Student: How does a small binder cover exposed hydrophobic side chains while accommodating the charged groups among them? That is the problem on this Mycobacterium alpha/beta hydrolase.

Target: MLKAATREHRPAGLRELLWHPTRLYPPDLLTGITNSSTAPAYEETVVTSWARQDFPALAARVRVPVQLSVAEHERVWQSDPAALAEIAAMFSAAPRFTINEQVAAGHNLSLGHTAAAYHLKAFSFVEECIVARENPAVANATTDADLEAG

Starting minibinder: GLGVRVEFDVKKQEVKVYSPNPRVKKIYLDFFEKLLEILKGHPDMEVLIIGENPDPDDLSPPIIHIFSPDN

Co-folded model of the target and the binder:
């Protein structure tokens, strides 16, 4: 996520960037979406400040459990294994860092056909964090068991 | 655009979702209301869930904070 698709990876429009592949979204949700060449949130200064300069420092200060979810067909941020490893390394102070790669999903994880599955994984993560906080013995075992997952 | 903003407070048991799209608003409201239910007995629990940016026109890093007690 630090490396928003470097500017040489820009798609032709917002529909191709945010809603790819369109078959993964309810058709009636897509009806009102326009393929625009204009992106009001693309001010150079704002994107450069948050993505390049602010995110790594913010990630390094996070001291709570983290679940990062990324779509299989993500086009906004680089999400190849090397990119995800770099992002994971930025959360150097987090007591737990988990990556969820959501199969059959596009950028808008909560708006596609698999949104319910994504939400269930988020709820599961929160429940695991509650259990670990309430039970120090479970917290230690979870840390040992997560070596292969992380 | 289709922007979504969420105000989430476990201690007050309040969720407010702002979106011009009623379907999008309901999806996120349902999600965060369930999180409130899970966290009801744990108002000081802090976790970070990072996924998509709910505003499709915003390319800022997608950060969803869970818990901002007292702020």
């Amino acid at each position: 996520m630090l490396k928003a698709a470097t500017r040489e990876h820009r798609p032709a429009g917002l529909r191709e960037l945010l809603w790819h592949p369109t078959r993964l979204y309810p058709p009636d949700l897509l009806t009102g979406i326009t393929n625009s060449s204009t992106a009001p949130a693309y001010e150079e200064t704002v994107v450069t400040s948050w993505a390049r300069q602010d995110f790594p420092a913010l990630a390094a200060r996070v001291r709570v459990p983290v679940q990062l979810s990324v779509a299989e067909h993500e086009r906004v941020w680089q999400s190849d294994p090397a990119a995800l490893a770099e992002i994971a390394a930025m959360f150097s102070a987090a007591p737990r860092f988990t990556i969820n790669e959501q199969v059959a999903a596009g950028h808008n994880l909560s708006l596609g056909h698999t949104a319910a599955a994504y939400h269930l994984k988020a709820f599961s993560f929160v429940e695991e964090c509650i259990v670990a906080r309430e039970n120090p013995a479970v917290a230690n075992a979870t840390t040992d068991a997560d070596l292969e997952a992380g | 655009g289709l922007g979504v903003r969420v105000e989430f407070d476990v201690k007050k048991q309040e969720v407010k979702v702002y979106s011009p799209n009623p379907r999008v608003k309901k999806i996120y409201l349902d999600f965060f209301e369930k999180l409130l239910e899970i966290l009801k007995g744990h108002p000081d629990m802090e976790v970070l869930i990072i996924g998509e940016n709910p505003d499709p026109d915003d390319l800022s890093p997608p950060i969803i904070h869970i818990f901002s007690p007292d702020n």

Tutor: All structures and binding effects here are computed and await experimental confirmation. Each variant is compared with the parent, the best design so far, which changes only when a variant improves on it.

Student: Binder L35 rests on target F123, while H42 touches target I130 and hydrogen-bonds to E134. Is predicted binding diminished in L35E/H42V?

Tutor: Yes, greatly. Neither new residue can be placed with confidence. Burying a carboxylate or losing the hydrogen bond could be responsible.

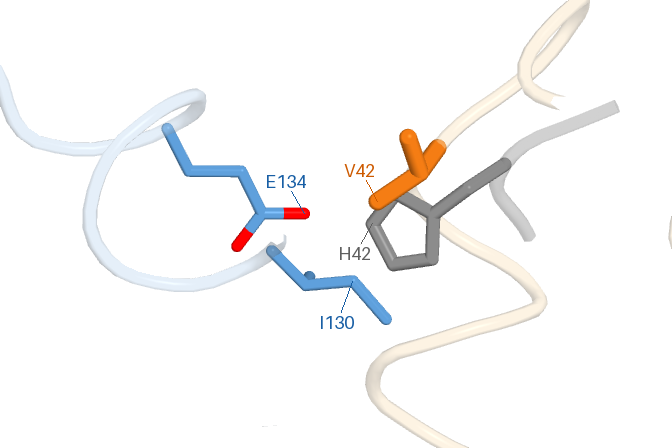
H42V near target I130 and E134, with the old side chain gray, the new orange and target residues blue. In every panel, a dashed line is a polar contact in that particular model; the text follows the consensus of the predictions, so the two can differ.

Student: Binder P56 lies against target W19. Good or bad for predicted binding: P56D?

Tutor: Neither. Aspartate finds no lasting partner, so that ring contact seems dispensable in this parent.

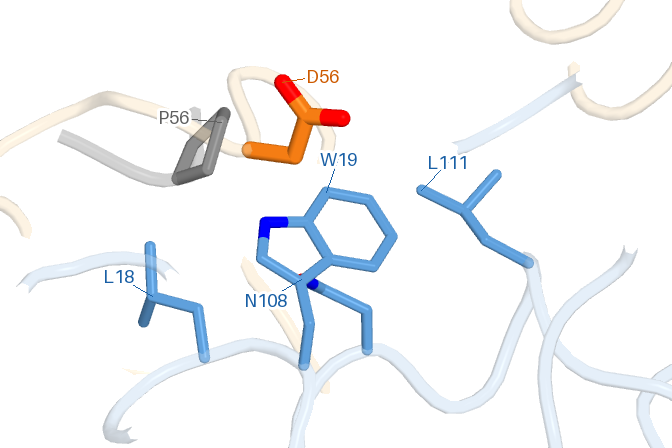
P56D with target L18, W19, N108 and L111.

Student: I27, in the binder's helix, touches target S110 and L111. Does I27F make a better or worse binder in the model?

Tutor: A much worse one. Phenylalanine keeps only L111; perhaps its ring fits poorly here.

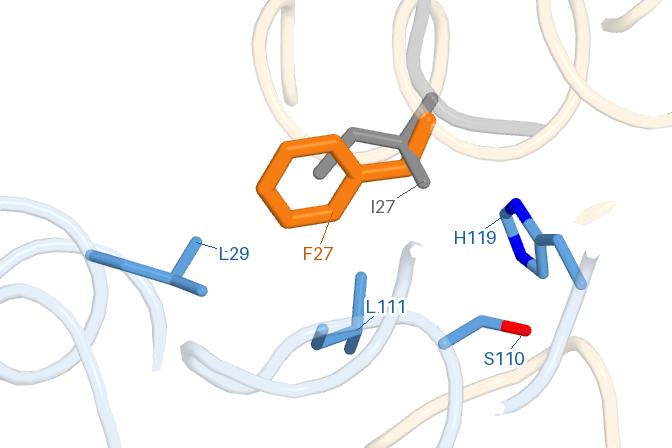
I27F with target S110, L111 and H119.

Student: Binder I63 touches target F55, while I64 has no stable contact. After I63P/I64L, is binding predicted to be more or less avid?

Tutor: More avid, and this becomes the parent. P63 has no stable partner, but L64 meets target F55, L58 and F91. Leucine plausibly suits that hydrophobic cluster, though proline may help position it.

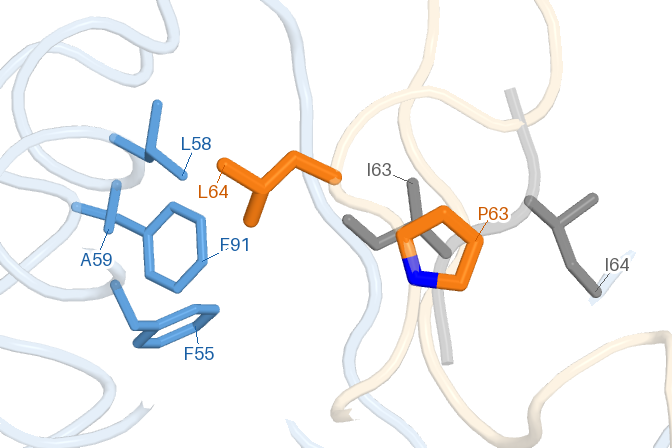
I63P/I64L near target F55, L58 and F91, with the old binder overlaid on the new pose.

Student: V47, on a binder strand, contacts target C129. Does V47I diminish predicted binding?

Tutor: No, it stays about level. Isoleucine also reaches target V126, but contacts lost elsewhere may offset that.

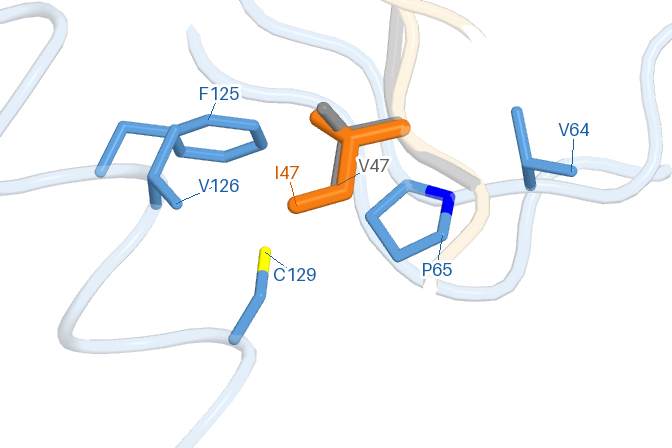
V47I with target V126 and C129.

Student: Binder R23 lies against target P26 and L29 and salt-bridges to D28; binder Y28 touches target S110 and L111. Is R23F/Y28L good or bad in the predictions?

Tutor: Neither. F23 retains the nonpolar contacts, and the new leucine only grazes S110. The salt bridge appears expendable, although new hydrogen bonds elsewhere may compensate.

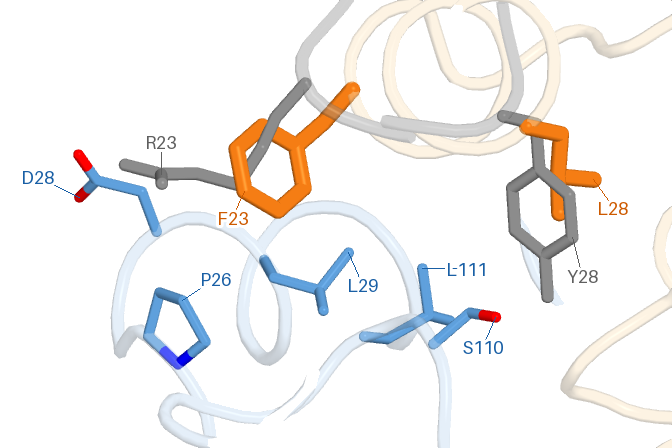
R23F/Y28L with target P26, D28, L29, S110 and L111.

Student: Binder I27 still touches target S110 and L111, and binder E46 meets target V64. Is I27A/E46P modelled as better or worse?

Tutor: Far worse. Alanine only brushes the target, while proline keeps V64. Alanine may be too small, or proline may disturb the binder's strand.

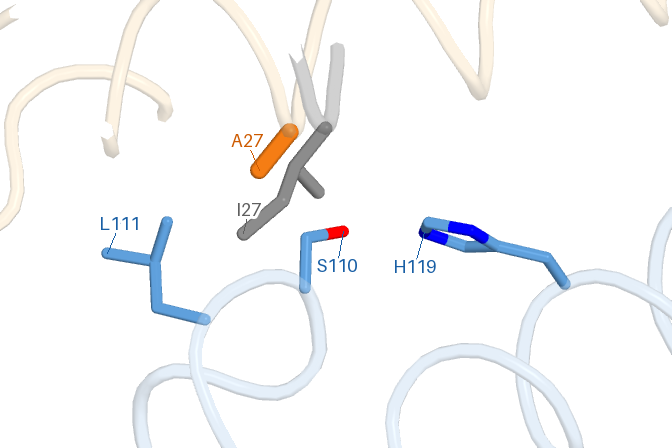
I27A with target S110, L111 and H119.

Student: Binder I50 pairs its backbone with target Q67 and S69 and touches V66, L68 and F91. Binder L59 contacts target L14, L17, L18 and E43. Is I50F/L59D expected to bind more or less avidly?

Tutor: Much less avidly. The binder moves, and both positions lose their hold. Extra bulk at the paired strands or charge among leucines could explain it.

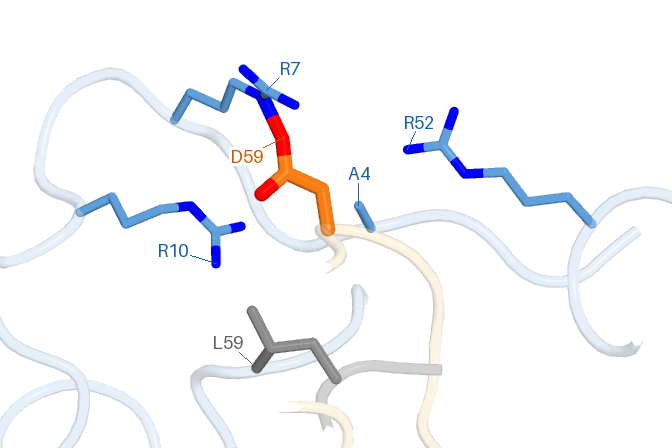
L59D with target A4, R7, R10 and R52, the old binder overlaid on the new pose.

Student: In the binder's loops, M45 touches target C129, I130 and R133, while D58 has no regular partner. Is computed binding diminished in M45D/D58K?

Tutor: No, it is enhanced, giving a new parent with a shifted pose. D45 salt-bridges to R133, and K58 grazes target L18 and E43. Complementary charges probably help, though neither substitution is isolated.

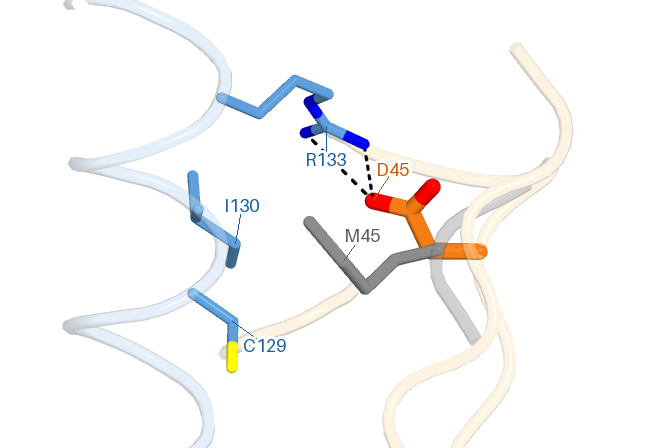
M45D with target C129, I130 and R133.

Student: Binder I27 now rests on target L111, and D45 has that bridge. Good or bad for modelled binding: I27F/D45E?

Tutor: Very bad. The pose changes, with F27 on target S110 and L111, and E45 trading the bridge for C129 and I130. I27F alone hurt earlier, so glutamate's share is unclear.

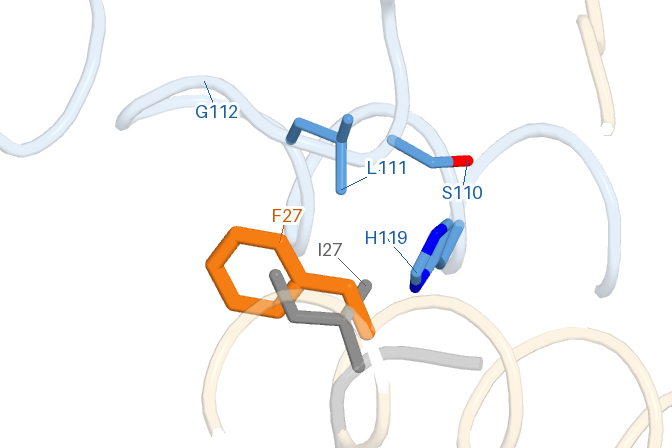
I27F with target S110, L111 and H119.

Student: Binder R23 still contacts target P26, D28 and L29. Binder F67 shares a backbone hydrogen bond with target P65 and touches F125, V126, C129 and I130. Is R23K/F67I predicted to be better or worse?

Tutor: Worse. The binder repositions; lysine keeps the D28 bridge, but I67 disengages. Since position 23 tolerated phenylalanine in an earlier pair, losing the ring at 67 is the likelier cause.

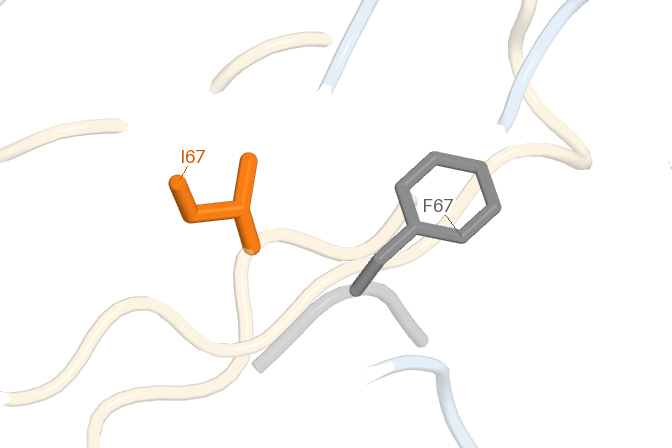
F67I, the old binder overlaid on the new pose, with no target residue near enough to draw.

Student: Binder H42 touches target I130 and hydrogen-bonds to R133; binder L64 sits against target F55, L68 and F91. After H42N/L64V, is modelled binding more or less avid?

Tutor: Far less avid. In the altered pose, asparagine only skims the target and valine loses the cluster. Both may be too short.

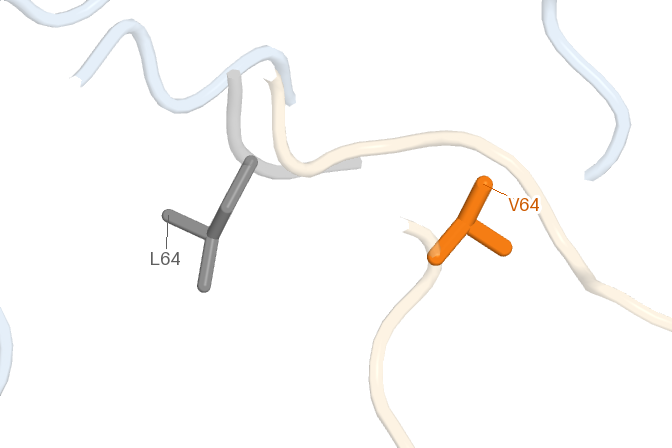
L64V, the old binder overlaid on the new pose, with no target residue in drawing range.

Student: Binder S68 just brushes target V64. Does S68N diminish expected binding?

Tutor: No, it enhances it, and this is the new parent. Asparagine also just brushes V64, so the contacts don't explain the gain.

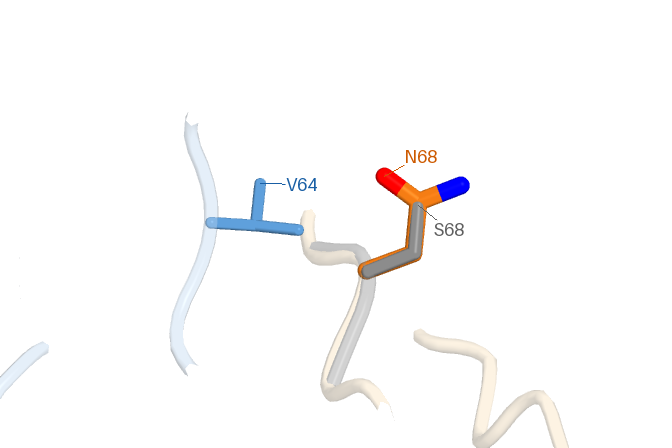
S68N beside target V64.

Student: Binder E52 hydrogen-bonds to target S110 and Y118, while F67 holds target P65, F125, C129 and I130. Is E52Y/F67I computed to be good or bad?

Tutor: Decidedly bad. The binder shifts, Y52 scarcely reaches Y118, and I67 again disengages. Losing the carboxylate's hydrogen bonds may compound losing the ring.

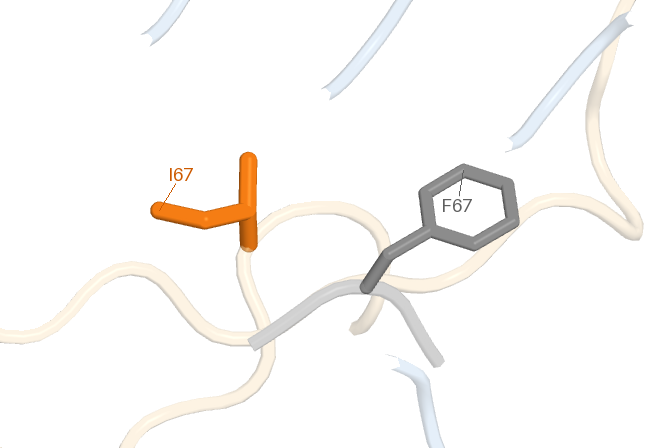
F67I, the old binder overlaid on the new pose, with no target residue close enough to show.

Student: Binder Y28 touches target S110. Binder P63 now pairs its backbone with target S69 and lies against L109 and Y118. Does Y28D/P63K give a better or worse predicted binder?

Tutor: A far worse one. The pose moves, the aspartate hardly meets S110, and lysine has no stable partner. Proline's compact, rigid ring may suit that nonpolar spot, though either new charge could hurt.

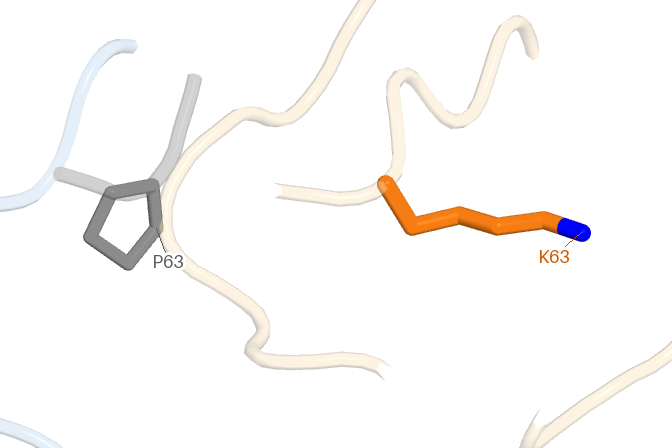
P63K, the old binder overlaid on the new pose, with no target residue near enough to draw.

Student: Binder D57 hydrogen-bonds to target W19 and touches S36. Should D57P bind more or less avidly, by prediction?

Tutor: Much less avidly. The binder shifts and P57 merely grazes target W50. Proline's side chain cannot hydrogen-bond and may reshape the loop, since neighboring P56 also loses target W19 and N108.

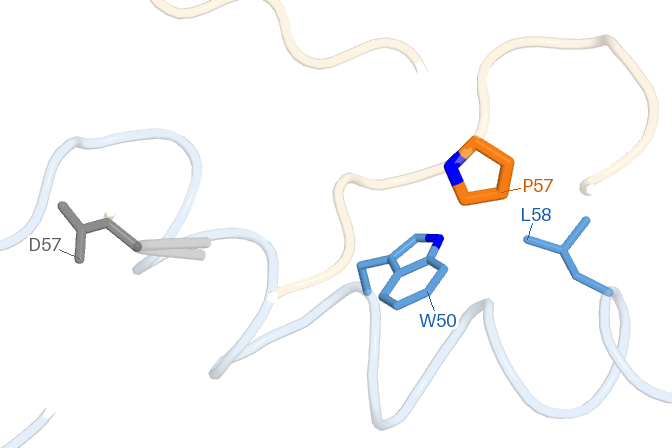
D57P near target W50 and L58, with the old binder overlaid on the new pose.

Student: N21, in a binder loop, lightly touches target L29. Is predicted binding diminished in N21Q?

Tutor: Yes. Glutamine touches L29 just as lightly, leaving no local explanation, although binder L35 loses target V126.

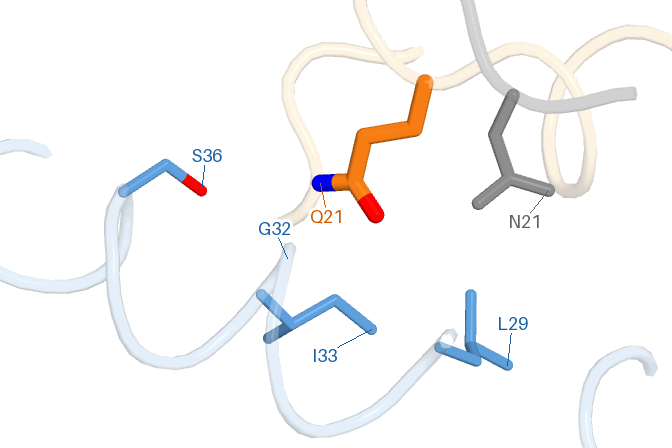
N21Q with target L29, G32, I33 and S36.

Student: Which design is best overall?

Tutor: The one carrying M45D/D58K/I63P/I64L/S68N, predicted to bind far better than the start, with a confidently modelled interface.

Final sequence: GLGVRVEFDVKKQEVKVYSPNPRVKKIYLDFFEKLLEILKGHPDDEVLIIGENPDPDKLSPPPLHIFNPDN

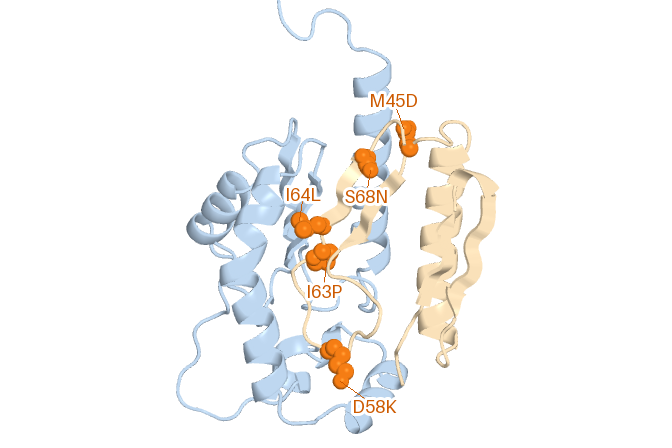
The final complex, with the target pale blue, the binder pale orange and changed side chains as orange spheres.

Student: What does this target want from a binder?

Tutor: The predictions favor well-fitted hydrophobic side chains: binder I27 on target L111, binder L64 among target F55, L68 and F91, and binder F67 against target F125, C129 and I130. Binder F31, L35 and I38 line the target helix around F123, while the backbones of binder 63, 65 and 67 pair with the target's strand.

They also favor polar partners: binder H42 and D45 for target R133, binder E52 for target S110 and Y118, and binder D57 for target W19. Asparagine is preferred at binder 21 and 68, for unclear reasons.

They disfavor phenylalanine at binder 27 and proline at 57. Less certainly, because these substitutions came in pairs, avoid smaller side chains at 27, 64 and 67, and charges at 35, 59 and 63.